The binder covers a surface of the Xenorhabdus DUF3168 domain-containing protein where a helix near the N-terminus lies beside strand residues and proline-rich loops. It is an antibody Fv, with a heavy chain (HC) and a light chain (LC).

Target: MTDGDLFTLLVPVLPGRVFPYLIPQTERKTAAPWCVFSTYSIYTDVLSGQSVKMTRVQIDAYAPGLDDADRICGDAFSAIKTLQPFEVERENSYENDTGLYRATVEFKIYS

Starting Fv: VH: QVQLVQSGAEVKKPGASVKVSCKAFGYTSLYNFMHWVRQAPGQGLEWVGWIFLKYGPANYAQKFQGRVTMTRDTSISTAYMELSRLRSDDTAVYYCARSEGTDNIMAIWGQGTMVTVSS VL: DIQMTQSPSSVSASVGDRVTIACRASESIYIQANWYQQRPGKAPQLLIYATDSLESGVPSRFSGSGSGTDFTLTINSLQPEDFATYYCQQSFLLPETFGGGTKLEIK

A model of the two together, with the target as the first chain:
């Protein structure tokens, strides 16, 4: 599973407003709502001597309203269910820097 | 600064295919979509679909699903739209368009390619 | 699909007039409404993006407003070169959709 694979699954949720890691600095200001995802992979050896790859995924939805952020985040999670996520956590917060609500889902996948 | 130049007009018979090209000149990010929009004579604008230039996934309007394929060759800064099983109501000007940045706003348009489908 | 209903379909006005064109989305598109001008025989040109942001090089007599489902384009002090067709468009969900167009004729 690559960043491009994740992007492809998420694009229909918020077309043209899904970004890896950070919102790009551009000539145009990106208008809310938007969605950011990030990944981190760990390769670990097990007692059998085999390597296991686990990827942690975080998806953040930003919107002016809390209900909208939460709904977008839920739609994003639904879009990636084919990756068979586990250890799923949801959190909502308010980001002072942007003045927007943020809905977050974090999960793990085996690749 | 960025200019999109499209391939020339095409005349096709029903049942044929057409492939329109759109070449970008100037510096531009691959982290962007190329849109395709058509306009039948005397009619309004209709979105056909788009392709994400960096990774290549495309999305199409449902009425074109199964008949349209969008591709790109980043080495020559060119995007393509191919429409198959042409019908007379596919007669239109086909435009490519893209953003200057990383948003999905159609700020930069090609000159259009007339595709005429007639017996 | 999100329908964009544009009105009027045509308008005749005189140089110097104020013209307002309306666009309604069938469901909320937040502020993701864009406006284009198309002169006869030419490609569309972006005027306004994100409801009220003026594209570089567009005269200040053009302005946009609205949110959610109701949007307007206003031309203050109409000029002869403003004879064209105007389209609203939503860029919020796929497929992207356009209004039916408003043909502006100079009286």
């Amino acid at each position: 599973m690559t960043d491009g694979d994740l992007f492809t699954l998420l694009v229909p949720v918020l077309p043209g407003r899904v970004f890896p890691y950070l919102i790009p600095q551009t000539e145009r200001k990106t208008a809310a709502p938007w969605c950011v995802f990030s990944t981190y992979s760990i390769y670990t050896d097990v007692l059998s001597g085999q390597s296991v790859k686990m990827t942690r995924v975080q998806i953040d939805a930003y919107a002016p309203g809390l209900d909208d952020a939460d709904r977008i985040c839920g739609d994003a999670f639904s879009a990636i269910k084919t990756l068979q996520p586990f250890e799923v956590e949801r959190e909502n917060s308010y980001e002072n820097d942007t003045g927007l609500y943020r809905a977050t889902v974090e999960f793990k996948i085996y690749s | 600064q960025v200019q999109l130049v499209q391939s020339g007009a095409e005349v096709k018979k029903p049942g044929a295919s057409v492939k329109v090209s759109c070449k970008a000149f100037g510096y531009t990010s691959l982290y962007n979509f190329m849109h395709w929009v058509r306009q039948a004579p005397g009619q309004g604008l209709e979105w056909v679909g788009w392709i994400f230039l960096k990774y290549g996934p495309a999305n199409y309007a449902q009425k074109f699903q199964g008949r349209v394929t969008m591709t790109r060759d980043t080495s020559i800064s060119t995007a393509y739209m191919e429409l198959s099983r042409l019908r007379s109501d596919d007669t239109a000007v086909y435009y490519c368009a893209r953003s200057e940045g990383t948003d999905n706003i159609m700020a930069i348009w090609g000159q259009g390619t007339m595709v005429t489908v007639s017996s | 699909d999100i329908q964009m209903t544009q009105s009027p379909s045509s308008v005749s006005a005189s140089v110097g007039d104020r013209v307002t064109i309306a666009c309604r989305a069938s469901e909320s598109i937040y502020i993701q409404a864009n406006w284009y001008q198309q002169r006869p025989g030419k490609a569309p040109q972006l005027l306004i993006y994100a409801t009220d942001s003026l594209e570089s090089g567009v005269p200040s007599r053009f302005s946009g407003s609205g949110s959610g489902t109701d949007f307007t384009l206003t031309i203050n002090s109409l000029q002869p070169e403003d004879f064209a067709t105007y389209y609203c468009q939503q860029s919020f969900l796929l497929p992207e959709t356009f209004g039916g167009g408003t043909k502006l004729e100079i009286k």

The structures and binding effects described here are a model's predictions, plausible perhaps, but never measured. Binder residues carry HC or LC and are numbered sequentially along each chain, not by an antibody scheme; unprefixed residues are the target's. Each variant is compared with the parent, the best design so far.

The first variant carries LC L94T, and computed binding goes up sharply. The starting Fv has no reliable placement on the target, whereas LC T94, in CDR-L3, rests against P15 and hydrogen bonds to its backbone through both main chain and side chain. Threonine probably suits this exposed loop because it offers a hydroxyl that leucine lacks. This variant becomes the parent.

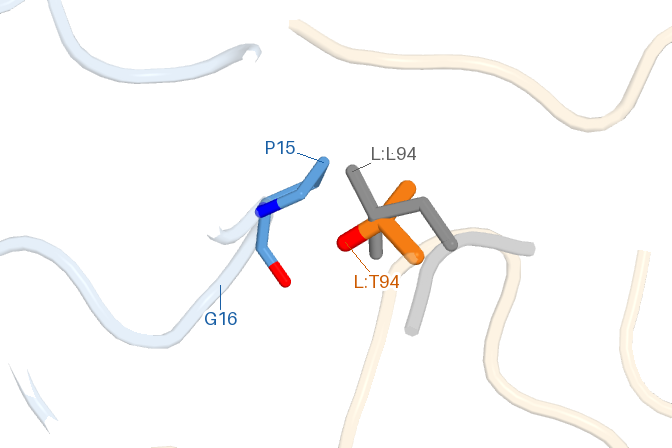
LC L94T beside P15 and G16, with the old binder laid onto the new pose, the old side chain gray, the new one orange and target residues blue. Each close-up shows one of several predicted models, with close polar atoms joined by dashes; the text goes by what most predictions agree on, which may be fewer bonds.

With LC Y30R, computed binding goes far down. The parent's CDR-L1 tyrosine lies against P33 and P64 and hydrogen bonds to D68. Arginine could in principle pair with D68, but the model cannot place this variant with confidence, suggesting that the ring against the prolines matters.

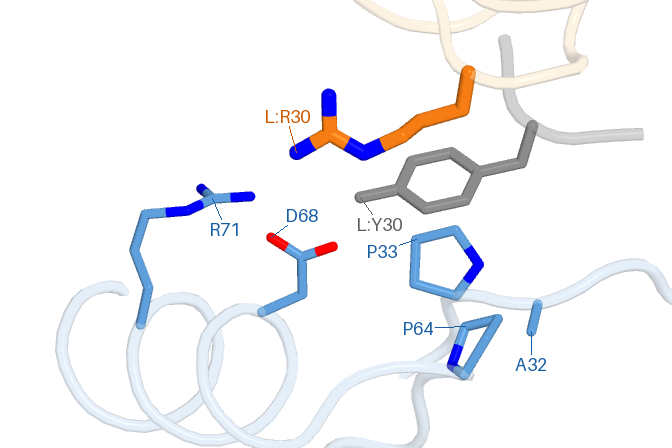
LC Y30R near P33, P64 and D68.

Combining LC Y30P with LC E55R also sends computed binding steeply down. Proline has neither the aromatic ring nor the hydroxyl of LC Y30, and the CDR-L2 mutation puts a positive charge where LC E55 forms a salt bridge with R28. Either could explain why no dependable complex emerges.

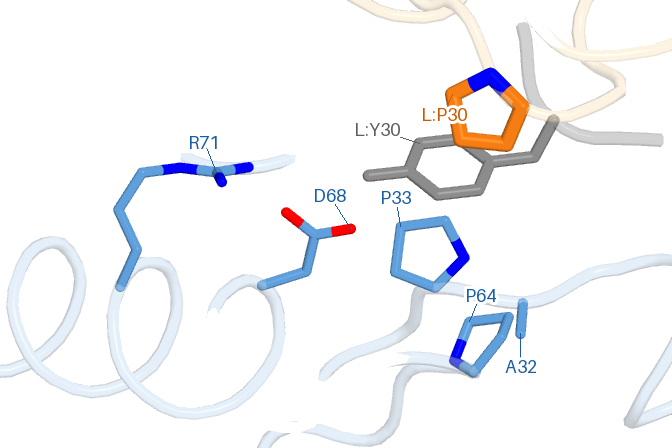
LC Y30P near P33, P64 and D68.

HC Y55F and LC I29R together raise computed binding. In CDR-H2, phenylalanine keeps the tyrosine's packing against D3, G4, F7 and P20. In CDR-L1, an isoleucine with no steady contact gives way to an arginine that forms a salt bridge with D68, although it approaches the like charge of R71. Elsewhere, hydrogen bonds to T26 and R28 appear and some to R17 disappear. This comparison cannot divide the credit, and both mutations pass into the parent.

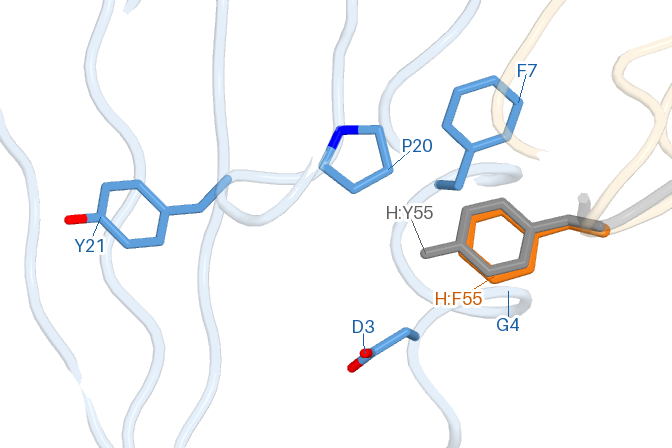
HC Y55F among D3, G4, F7 and P20.

HC F52I lowers computed binding greatly. The parent's CDR-H2 phenylalanine contacts F7 and P20, and with isoleucine the docking becomes uncertain. A shorter, branched side chain probably cannot reproduce the broad face of the ring.

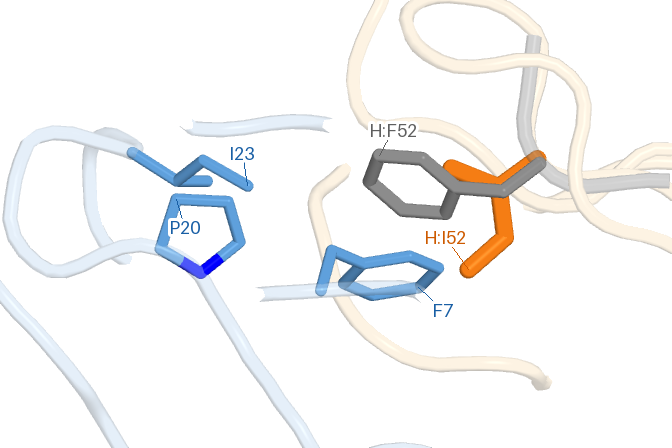
HC F52I near F7, P20 and I23, with the variant laid onto the parent's pose.

The reversion LC T94L takes computed binding down. Leucine still touches P15, but the hydrogen bonds are gone, including the one between backbones, and HC F52 and HC F55 lose contact with P20. Threonine therefore seems to help seat more than its own loop.

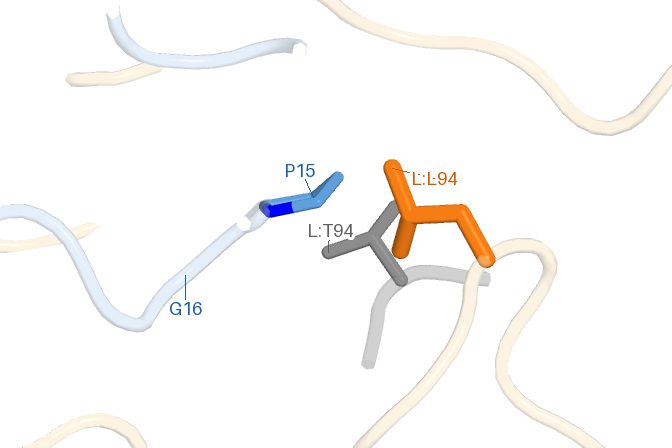
LC T94L beside P15 and G16.

Computed binding also falls with LC T51A. Neither side chain at this CDR-L2 position makes steady contact with the target. LC L93 loses its packing against P15, but the contacts do not show why.

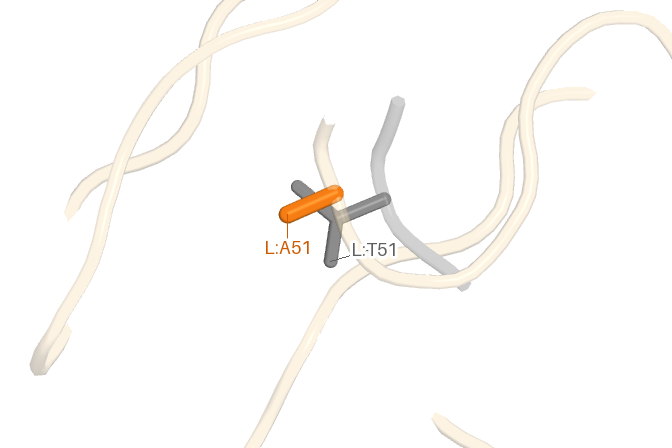
LC T51A, with no target residue close enough to be drawn.

Pairing HC W50Y with LC F92L brings a large drop in computed binding. In the parent, HC W50 of CDR-H2 lies against V11 and G16, while LC F92 of CDR-L3 packs against R17 and P33 and hydrogen bonds to R17 through its backbone. The variant has no convincing placement. Both mutations shrink a large aromatic side chain, and either may be responsible.

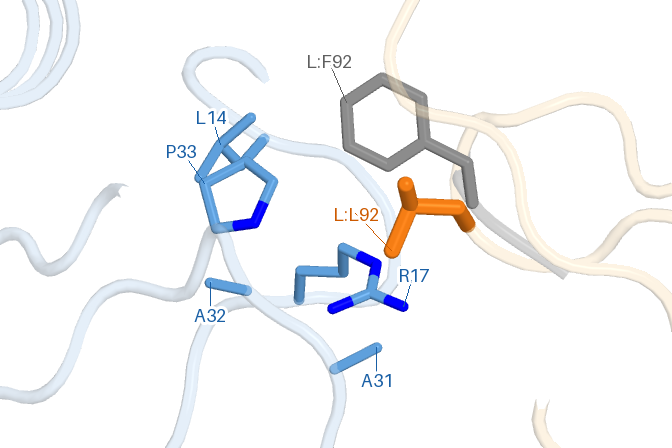
LC F92L near L14, R17 and P33, with the variant laid onto the parent's pose.

When HC E100W accompanies LC T94F, computed binding goes down. The CDR-H3 glutamate forms a salt bridge with R28, which tryptophan only grazes. LC F94 keeps contact with P15 but gives up the hydrogen bonds. Added bulk appears a poor exchange for these polar interactions, though the two effects cannot be separated.

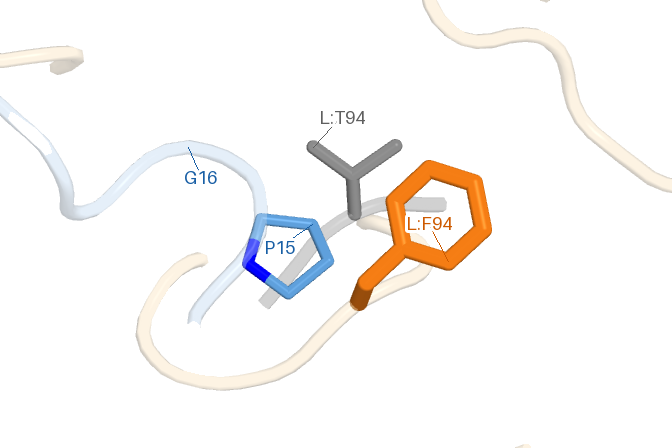
LC T94F beside P15 and G16.

LC R29V with LC F92Y drives computed binding far down. Valine cannot keep the salt bridge to D68, and tyrosine adds a hydroxyl to the ring that meets R17 and P33. With no trustworthy structure for the variant, the share of each is unclear.

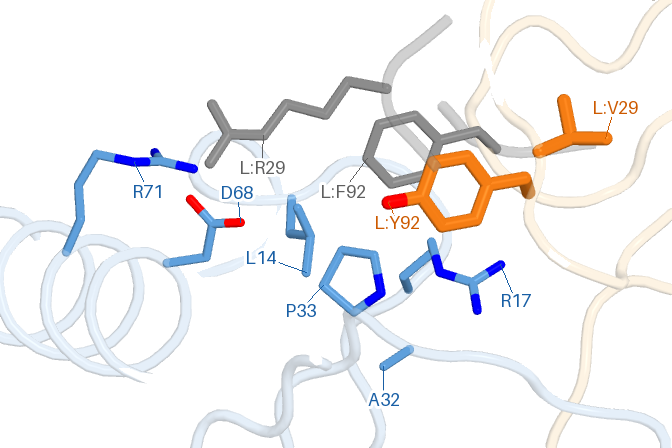
LC F92Y and LC R29V with R17, P33, D68 and R71.

On its own, LC F92H cuts computed binding sharply. Histidine still reaches P33 but loses the packing and backbone hydrogen bond with R17, and neighbouring LC L93 leaves L14. Its smaller, more polar ring probably fills this site poorly.

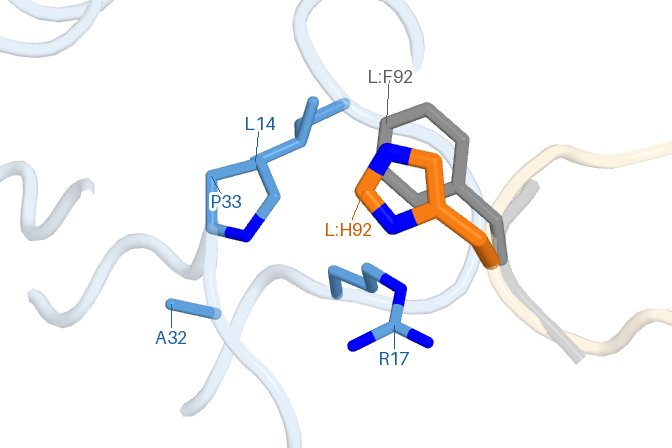
LC F92H among L14, R17 and P33.

For LC F92D, computed binding again goes far down. Aspartate might look like a partner for R17, yet the model finds no settled arrangement. The likely reading is that this position needs nonpolar surface against the arginine's stem and P33 more than it needs an opposite charge.

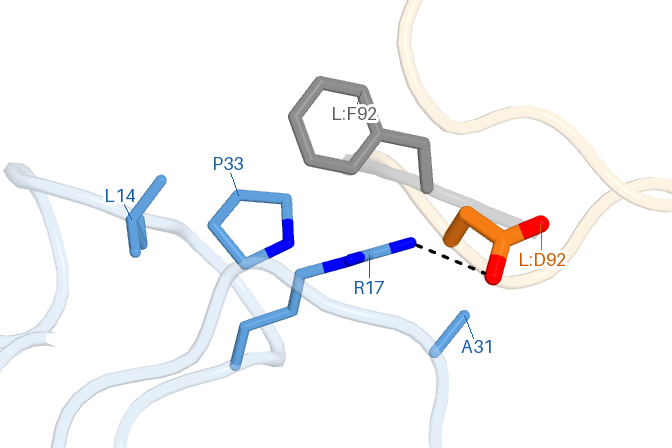
LC F92D near R17, A31 and P33.

LC F92Q likewise produces a steep fall in computed binding. Glutamine finds a hydrogen bond to the backbone of A32, but the contacts with R17 and P33 vanish, as does the backbone hydrogen bond from LC S91 to R17. The new polar contact apparently cannot repay these losses.

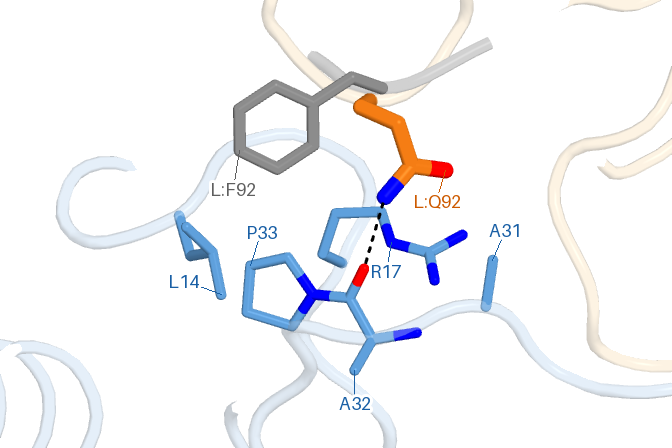
LC F92Q near R17, A32 and P33.

With LC F92M, computed binding drops heavily. Methionine preserves the packing against R17 and P33, but not the backbone hydrogen bond. The Fv shifts, making new contacts around V11, P15 and G16 while HC F52 and HC F55 come away from P20. Hydrophobicity alone seems insufficient; the rigid ring may help set the binder's orientation.

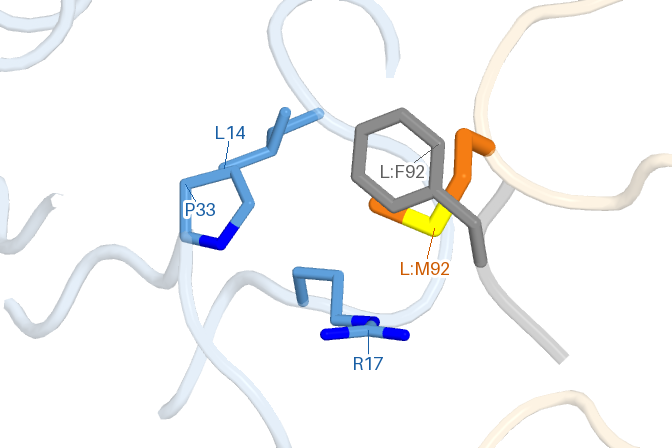
LC F92M among L14, R17 and P33.

Together, LC F92Y and LC T94L push computed binding far down. Tyrosine contacts L14, R17 and P33 without the backbone hydrogen bond to R17, and leucine again forfeits the hydrogen bonds to P15. The loss exceeds that of LC T94L alone in the same parent, suggesting that even an added hydroxyl on LC F92 has a cost.

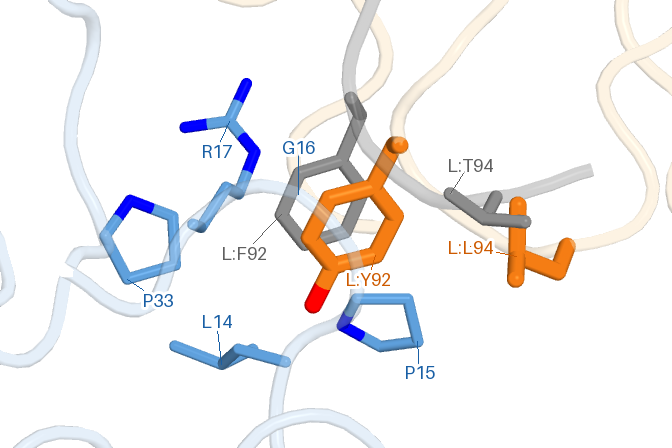
LC F92Y and LC T94L with L14, P15, R17 and P33.

HC Y31M moves computed binding up. Both side chains at this CDR-H1 position touch P20, so the explanation may lie nearby. HC N32 now meets P24, and HC T102 packs against F19 and hydrogen bonds to the backbone of A31, while HC S99 lets go of R28 and HC D103 of T26. Flexible methionine may let the heavy-chain loops settle differently. The mutation joins the parent.

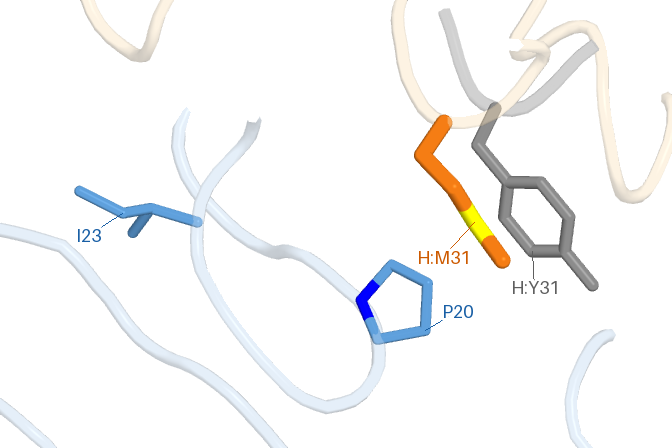
HC Y31M beside P20 and I23.

Restoring tyrosine with HC F55Y brings computed binding down. Either ring contacts D3, G4, F7 and P20, but the newly acquired contacts of HC N32 and HC T102 are lost as the hydrogen bonds to T26 and R28 return. This variant isolates a preference for phenylalanine, perhaps because a hydroxyl is awkward to accommodate against the helix.

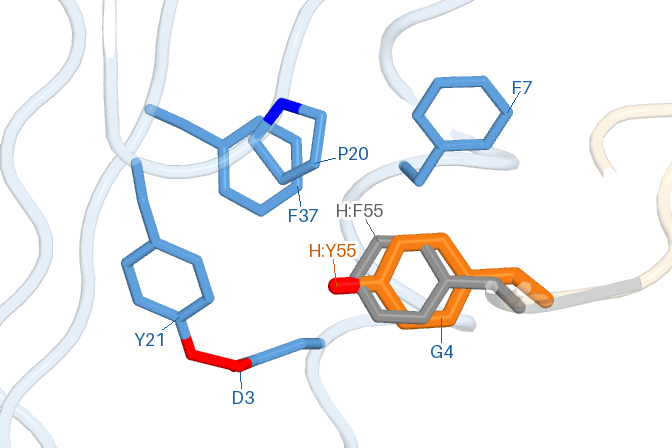
HC F55Y among D3, G4, F7 and P20.

In the current parent, LC T94L sends computed binding down sharply. Leucine retains contact with P15 but loses the hydrogen bond between backbones, and HC W50, HC F52 and HC D103 lose interactions with V11, P20 and A31, respectively. Once more, the effect appears to spread across the interface.

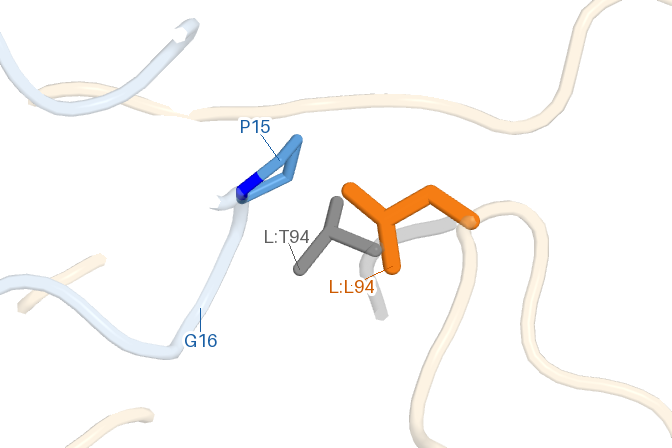
LC T94L next to P15 and G16.

The best design is thus the parent carrying HC Y31M, HC Y55F, LC I29R and LC L94T. Its computed binding is far above that of the start, and its interface is predicted with confidence.

Final Fv: VH: QVQLVQSGAEVKKPGASVKVSCKAFGYTSLMNFMHWVRQAPGQGLEWVGWIFLKFGPANYAQKFQGRVTMTRDTSISTAYMELSRLRSDDTAVYYCARSEGTDNIMAIWGQGTMVTVSS VL: DIQMTQSPSSVSASVGDRVTIACRASESRYIQANWYQQRPGKAPQLLIYATDSLESGVPSRFSGSGSGTDFTLTINSLQPEDFATYYCQQSFLTPETFGGGTKLEIK

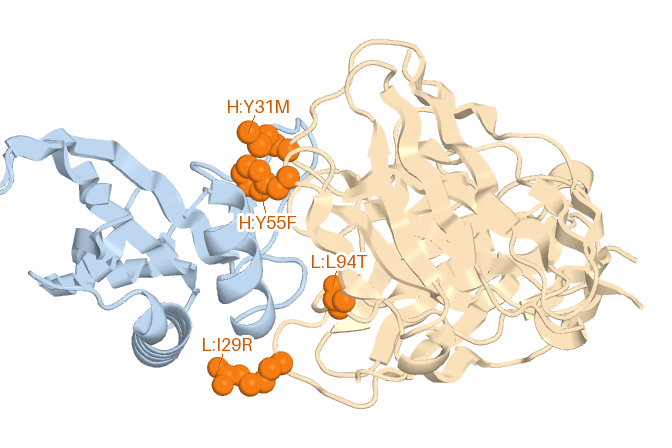
The final complex, with the target pale blue, the binder pale orange and the side chains that differ from the start as orange spheres.

Against this target, the predictions favor aromatic packing bordered by specific polar contacts. HC F33, HC W50, HC F52 and HC F55 cover the patch around F7, V11, F19 and P20, with phenylalanine preferred to isoleucine at HC 52 and to tyrosine at HC 55. Beside them, methionine does better than tyrosine at HC 31. In the light chain, the model favors tyrosine at LC 30 against P33, P64 and D68, phenylalanine at LC 92 against R17 and P33, and a small, polar threonine at LC 94 against the backbone of P15.

Around these, charges are complementary: HC E100 and LC E55 meet R28, HC D103 meets R17, LC D52 meets K29, and LC R29 meets D68, although no variant tests these pairs singly. The predictions argue against bulky hydrophobic residues at LC 94, alanine at LC 51 and arginine at LC 30, and against every replacement tried for LC F92, whether charged, polar, aliphatic or aromatic.